The target is a LysR family transcriptional regulator from Enterobacterales, or possibly one domain of it: MLTLRQIRHFIAVAETGSISAAAQTAFVSQSSLTLAIQQLETETGVRLFERHAKGMTLTHQGHQFLRQSYLILATVENATRSLRTGTESITGSLTVGVTSLVAGYFLVDLLKHFKDAYPNVM

The starting nanobody, numbered sequentially along its chain: EVQLVESGGGLVQAGGSLRLSCAASGSISDGDLMRWYRQAPGKQRELVASISLADHTHYVDSVKGRFTISRDNAENTLYLQMNSLKPEDTAVYYCWDQRDDESGDTYWGQGTQVTVSS

Co-folded model of the target and the binder:
Amino acid sequence: MLTLRQIRHFIAVAETGSISAAAQTAFVSQSSLTLAIQQLETETGVRLFERHAKGMTLTHQGHQFLRQSYLILATVENATRSLRTGTESITGSLTVGVTSLVAGYFLVDLLKHFKDAYPNVM
Amino acid sequence: EVQLVESGGGLVQAGGSLRLSCAASGSISDGDLMRWYRQAPGKQRELVASISLADHTHYVDSVKGRFTISRDNAENTLYLQMNSLKPEDTAVYYCWDQRDDESGDTYWGQGTQVTVSS
Repeated sequence: MLTLRQIRHFIAVAETGSISAAAQTAFVSQSSLTLAIQQLETETGVRLFERHAKGMTLTHQGHQFLRQSYLILATVENATRSLRTGTESITGSLTVGVTSLVAGYFLVDLLKHFKDAYPNVM
Repeated sequence: EVQLVESGGGLVQAGGSLRLSCAASGSISDGDLMRWYRQAPGKQRELVASISLADHTHYVDSVKGRFTISRDNAENTLYLQMNSLKPEDTAVYYCWDQRDDESGDTYWGQGTQVTVSS
């Protein structure tokens, strides 16, 4: 099962282009990052990176996963913020949407639509 | 084909500032990630800064707080604002981009020289 920790590790490697640079940012060992990437590639069934002598670059599926990774983290942040910031939030129902990675790719847009259309409806 | 062209390099005294630009010529890049790298004489090319489609930025520790990466998507231009320059910042600076296509191609600029004198 994919975890938010694995997604954060994936982003760190993607943005820096190397395991060593990512390890500094994530405050974890290089072996932990390598394992997280291997686990992600096993769970998704696709290669996310191409490995080179001088570092790592994203595959096509890696680019797609990076975009989805940002959406997933944004959805978690928006869900948490909506619960804290007041009466315009859709409380309760949001927790169910966050737990479904496959079904939740566009949850951020849906939550924003409901928030914009029904700011005080609960 | 996408070509990346850096500009804004030059000679500057320590403590000074420069702003580097990287403009695409030809087809617009479809990159999710753009980066600045630098290569000092006798050294390997190293990451300086990166920016993602979500505007998430990363900086190497030696430039954090002094350099700012940004981009203007309307102009398809990447920037590096370099403040409080030090002699150790002397290098050729390269723009980097990766297209999201079936080839997975990466693109490098030709580089712009930055020289910081004491």

All structures and effects here were computed rather than measured, and real binding may differ.

## Variant 1: positions 58, 98 and 100

We began with three binder swaps: His58 to Tyr in CDR2, and Gln98 to Trp and Asp100 to Ser in CDR3. His58 had rested on the target's Thr16. Gln98 had hydrogen-bonded to the target's Leu58 backbone, Asp100 had bonded to its His60 and formed a salt bridge with its Arg67, and both had touched its His63.

Per the model, these swaps probably impaired recognition. No reliable pose emerged. Serine cannot keep a salt bridge, but any of the three could have been responsible.

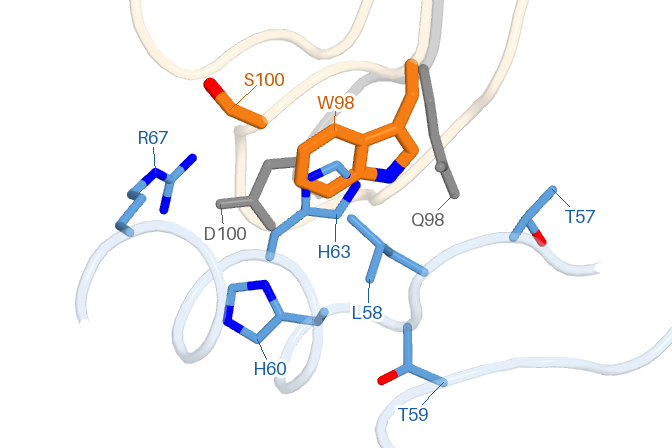
Gln98 to Trp and Asp100 to Ser on the earlier pose, with old side chains gray, new ones orange and target residues, including Leu58, His63 and Arg67, blue. Only one of the repeated predictions is pictured each time, with dashes for its possible hydrogen bonds; a bond that most other predictions lack is treated as absent in the text.

## Variant 2: position 98

Next came Gln98 to Asn alone, shortening the binder side chain that reached the target's Leu58 backbone.

When this swap was introduced, predicted binding was greatly weakened, and the model could not place the nanobody confidently. Asparagine offers the same amide one carbon closer in, so reach probably mattered.

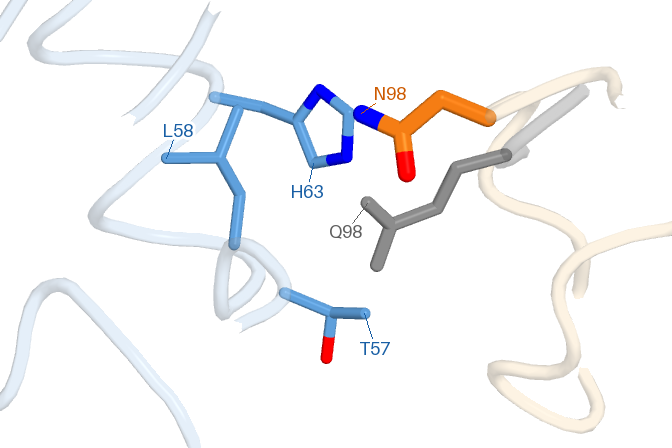
Gln98 to Asn on the earlier pose, near target Thr57, Leu58 and His63.

## Variant 3: positions 58, 103 and 105

Here the binder's His58, against the target's Thr16, went to Asn. In CDR3, Ser103 went to Asp and Asp105 to Thr; neither had held a steady contact.

As a result, predicted affinity was lost relative to the start, and the pose was uncertain. The contacts did not single out a cause.

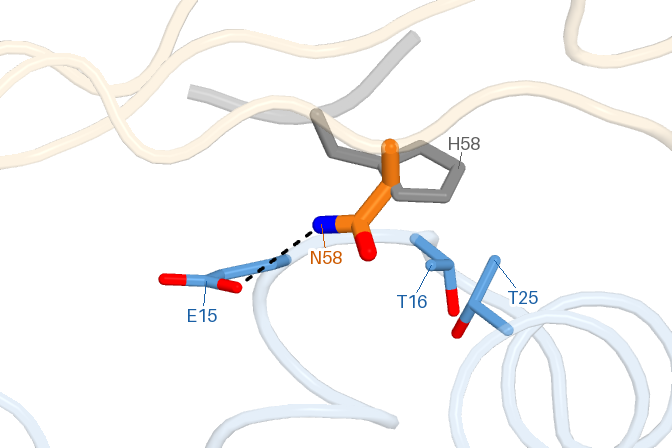
His58 to Asn, near target Glu15, Thr16 and Thr25.

## Variant 4: position 101

The binder's Asp101, in CDR3, had only grazed the target's His60. We swapped it to Phe.

In this variant, modelled recognition was much poorer, with no dependable pose. So faint a contact hardly explains that; perhaps the aspartate helped shape its loop.

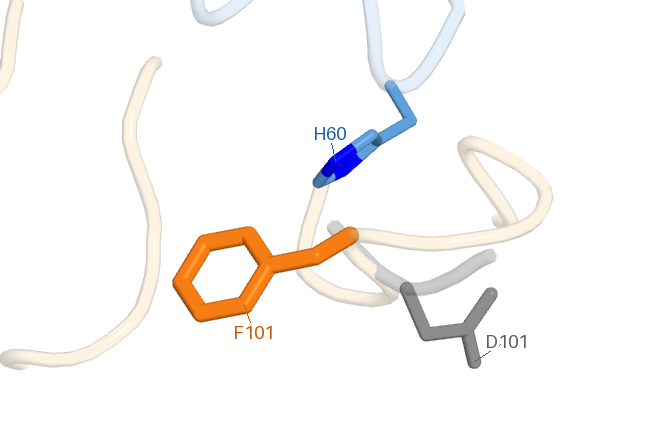
Asp101 to Phe, beside target His60.

## Variant 5: positions 52, 54 and 101

This variant combined Ser52 to Ala, Ala54 to Phe and Asp101 to Glu. The first two, in CDR2, had touched the target's Tyr70, with Ser52 donating or accepting a hydrogen bond. Asp101 had brushed its His60.

Per the model, the combination probably impaired recognition severely. No convincing complex formed. Losing the hydroxyl, crowding Tyr70 or disturbing CDR3 could each have contributed.

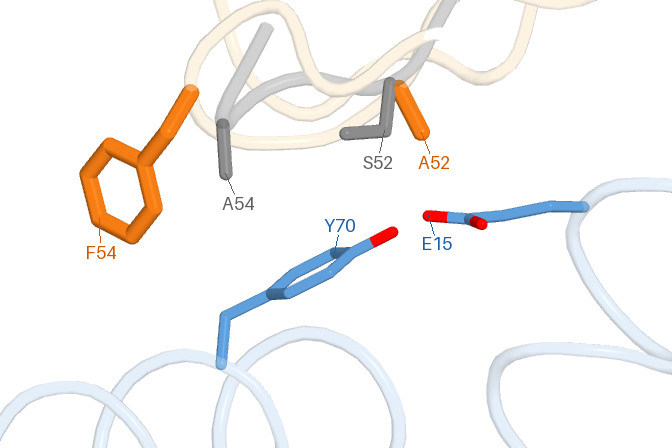
Ser52 to Ala and Ala54 to Phe on the earlier pose, near target Glu15 and Tyr70.

## Variant 6: position 104

We then swapped the binder's Gly104, a CDR3 residue with no lasting target contact, to Ser.

With serine introduced, predicted binding improved, and this became the running best. Ser104 hydrogen-bonded to the backbone of the target's His60. The added anchor probably helped, and replacing flexible glycine may also have steadied the loop.

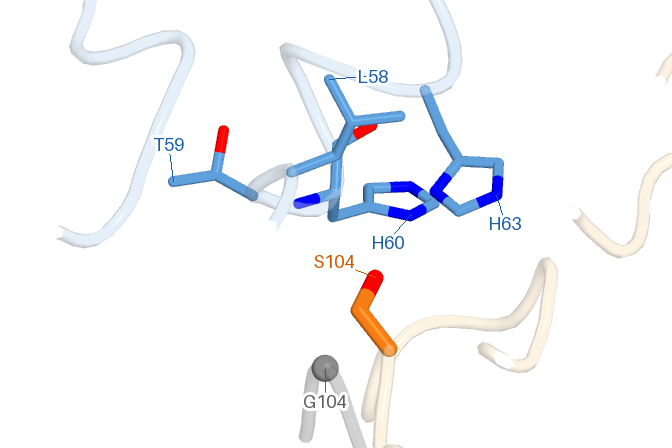
Gly104 to Ser, near target Leu58, Thr59, His60 and His63.

## Variant 7: positions 53, 58 and 104

The swaps were Leu53 to Phe, His58 to Asn and Ser104 to Asn. Leu53, in CDR2, had lain against the target's Arg67 and Tyr70. His58 had touched its Glu15, Thr16 and Thr25, and Ser104 had bonded to its His60 backbone.

As a result, substantial affinity was gained in the prediction, and all three were carried forward. Phe53 kept leucine's partners, plausibly suiting them with its flat ring. Asn58 hydrogen-bonded to the target's Glu15. Asn104 bonded to the target's Leu58 backbone and His63, while the binder's Glu102 backbone bonded to His60. This variant alone could not divide the credit, though it showed that Asn58, present in variant 3, could be accommodated.

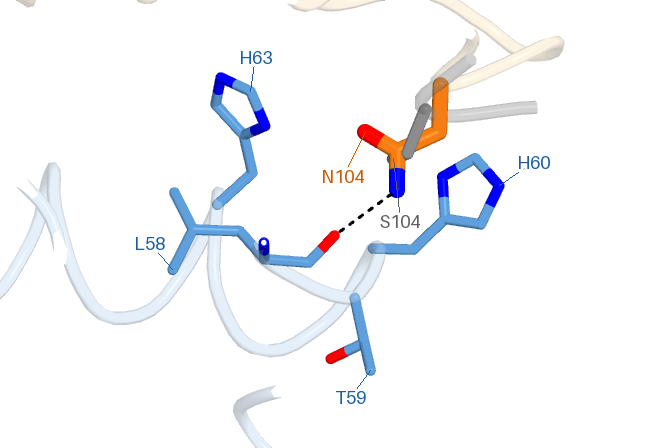
Ser104 to Asn, near target Leu58, His60 and His63.

## Variant 8: positions 31, 98 and 104

Next were Gly31 to Tyr, Gln98 to Val and Asn104 to Leu. Gly31, in CDR1, had skimmed the target's His63 and Arg67; the other two had bonded to its Leu58 backbone.

In this variant, predicted recognition was far poorer, and no pose was trustworthy. Valine and leucine side chains cannot hydrogen-bond, a likely cost, though the bulky tyrosine may have contributed.

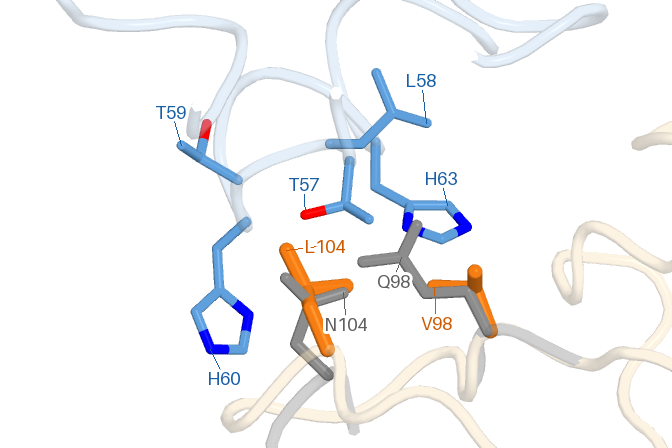
Gln98 to Val and Asn104 to Leu on the earlier pose, near target Leu58, His60 and His63.

## Variant 9: position 104

We returned the binder's Asn104, which had engaged the target's Leu58, His60 and His63, to Ser.

Per the model, this probably left recognition intact, and the running best kept Asn104. Serine touched and hydrogen-bonded to the target's His60, while the binder's Glu102 lost its bond. Either small polar residue seemed adequate, so the gain in variant 7 probably came from Phe53, Asn58 or both.

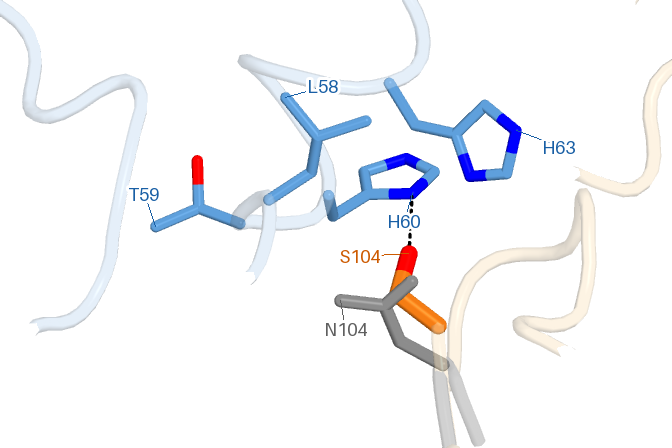
Asn104 to Ser, near target Leu58, His60 and His63.

## Variant 10: positions 53, 58 and 103

Here we made Phe53 to Met, Asn58 to Glu and Ser103 to Arg. Respectively, they had covered the target's Arg67 and Tyr70, bonded to its Glu15, and scarcely reached its His60.

When these entered the running best, predicted binding weakened sharply, leaving no credible pose. Glu58 may have repelled the target's Glu15, but the lost ring and added arginine were also suspects.

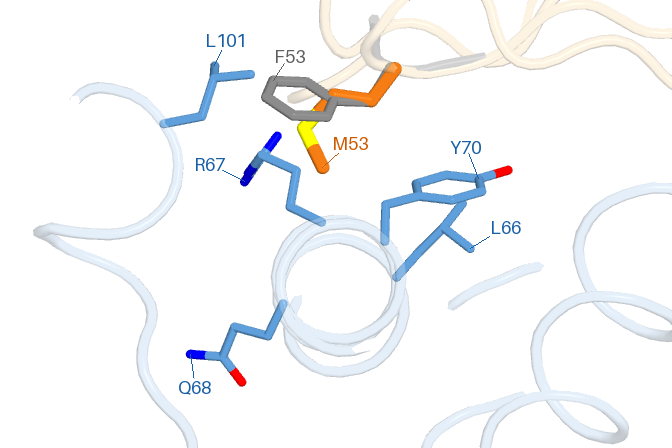
Phe53 to Met on the earlier pose, near target Leu66, Arg67 and Tyr70.

## Variant 11: positions 50, 52 and 103

This variant carried Ser50 to Asn, Ser52 to Tyr and Ser103 to Arg. Ser50, in CDR2, had hydrogen-bonded to the target's Glu15 backbone and Ser52 to its Tyr70; Ser103 had grazed its His60.

As a result, much predicted affinity was lost, and the placement became unreliable. All three side chains grew, so crowding was plausible.

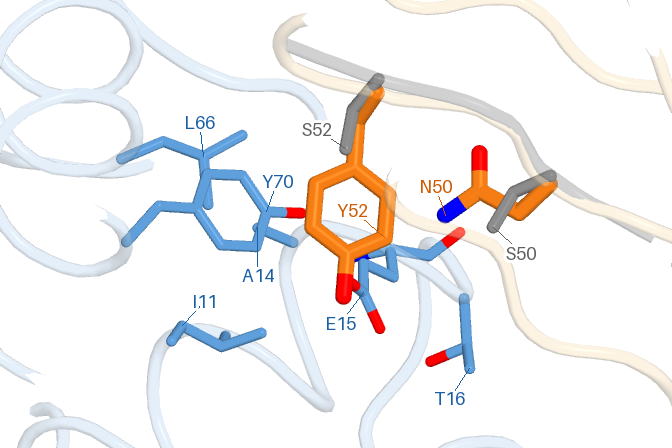
Ser50 to Asn and Ser52 to Tyr on the earlier pose, near target Glu15, Thr16 and Tyr70.

## Variant 12: positions 33, 35 and 104

We tried Leu33 to Val and Arg35 to Tyr in CDR1, with Asn104 to Arg. Leu33 had lightly touched the target's Ala14, Leu58 and His63. Arg35 had bonded to its Ala14 and Glu15 backbone, and Asn104 to its Leu58 backbone and His63.

In this variant, modelled recognition was much poorer, without a settled pose. Arginine suits the backbone carbonyls near a helix end, so losing Arg35 may have mattered, though it was not isolated.

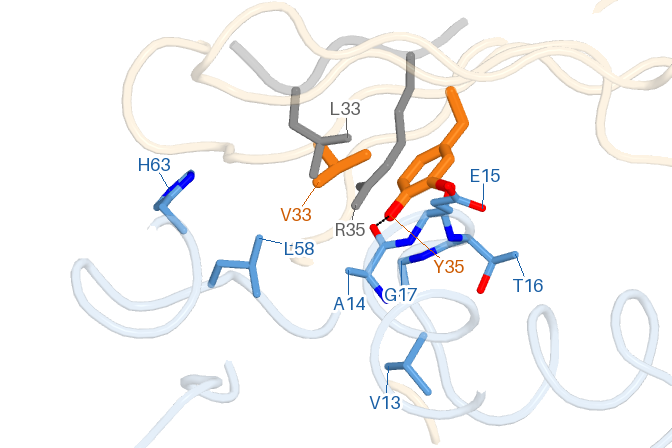
Leu33 to Val and Arg35 to Tyr, near target Ala14, Glu15 and His63.

## Variant 13: position 50

The binder's Ser50, bonded to the target's Glu15 backbone, went to Tyr alone.

Per the model, this probably impaired recognition greatly. Tyr50 hydrogen-bonded to the target's Glu15 and pressed against it and Thr16, but serine's backbone bond was gone, and the binder's Asn58 lost its hold on Glu15. The large ring apparently displaced better interactions than it supplied.

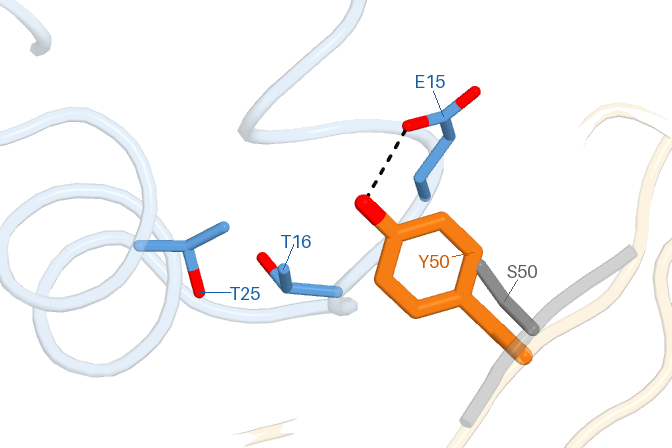
Ser50 to Tyr, near target Glu15, Thr16 and Thr25.

## Variant 14: positions 54, 56 and 104

The swaps were Ala54 to Val and His56 to Arg in CDR2, with Asn104 to Ser. Ala54 now had no steady contact, His56 leaned on the target's Tyr70, and Asn104 engaged its Leu58, His60 and His63.

When these were introduced, predicted binding improved, giving a new running best. Val54 and Arg56 both met the target's Tyr70, Arg56 formed a salt bridge with its Glu15, and Ser104 bonded to its His60 backbone. The binder's Leu33 and Phe53 gained packing, while Asn58, Gln98 and Glu102 lost some contact. Since Ser104 alone had been neutral, the CDR2 pair probably helped, through added packing and complementary charge.

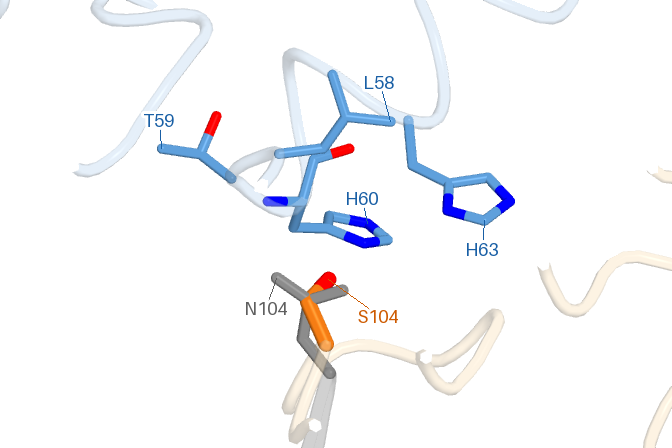
Asn104 to Ser, near target Leu58, Thr59, His60 and His63.

## Variant 15: positions 56, 58 and 100

Next came Arg56 to Tyr, Asn58 to Gln and Asp100 to Thr. Arg56 and Asn58 had held the target's Glu15, and Asp100 had paired with its Arg67.

As a result, predicted affinity fell steeply, and no pose was convincing. Removing two salt bridges at once was a likely reason, though the longer Gln58 could also have interfered.

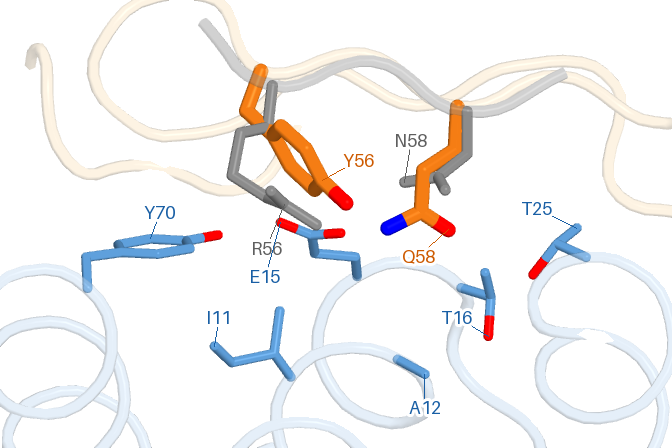
Arg56 to Tyr and Asn58 to Gln on the earlier pose, near target Glu15, Thr16 and Tyr70.

## Variant 16: positions 35, 52 and 101

We made Arg35 to Ala, Ser52 to Glu and Asp101 to Gly. Arg35 had bonded to the target's Ala14 and Glu15 backbone, Ser52 to its Tyr70, and Asp101, through its own backbone, to its His60.

In this variant, predicted recognition was far poorer, and the nanobody sat differently. Ala35 had no steady partner, Glu52 formed a salt bridge with the target's Arg47, and Gly101 brushed its Ser18, Lys54 and Gly55. The new charge pair apparently could not replace the old anchors.

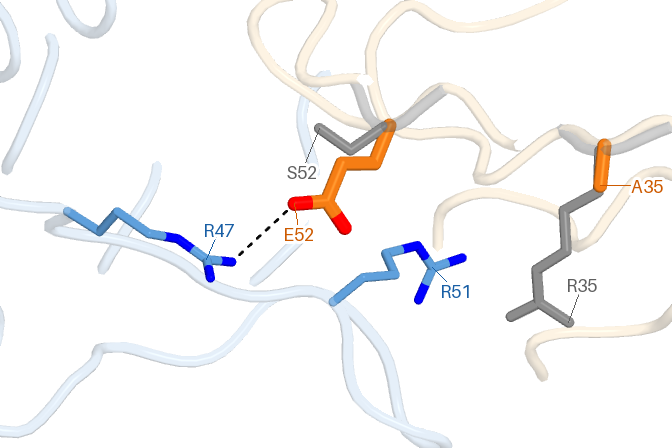
Arg35 to Ala and Ser52 to Glu, with the old binder laid onto the new pose near target Arg47 and Arg51.

## What the target wants

The best design overall was variant 14: EVQLVESGGGLVQAGGSLRLSCAASGSISDGDLMRWYRQAPGKQRELVASISFVDRTNYVDSVKGRFTISRDNAENTLYLQMNSLKPEDTAVYYCWDQRDDESSDTYWGQGTQVTVSS

It carried Leu53 to Phe, Ala54 to Val, His56 to Arg, His58 to Asn and Gly104 to Ser. Its predicted binding was far better than the start's, with a confidently modelled interface.

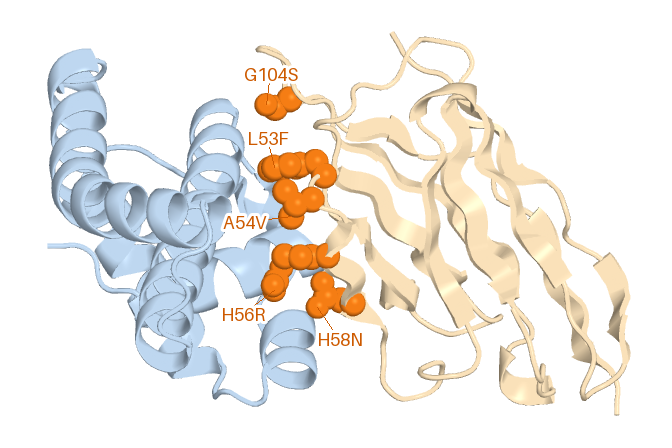
The final complex, with the target pale blue, the binder pale orange and side chains changed from the start as orange spheres.

Around the target's Ala14 and Glu15, the predictions favored polar binder residues: Arg35 and a small Ser50 for the backbone, a positive Arg56, and a neutral amide at 58. Along the target helix from His63 to Tyr70, they favored packing by Leu33, Phe53 and Val54, a hydroxyl at 52 for Tyr70, and a negative Asp100 for Arg67. Near the target's Leu58 and His60, they favored the full reach of Gln98, aspartate at 101, and serine or asparagine at 104.

The clearest things to avoid, each tested alone, were shortening Gln98 to Asn and placing an aromatic ring at 50 or 101. Combined swaps also argued, less directly, against removing Arg35 or the salt bridges, or putting an acid opposite the target's Glu15.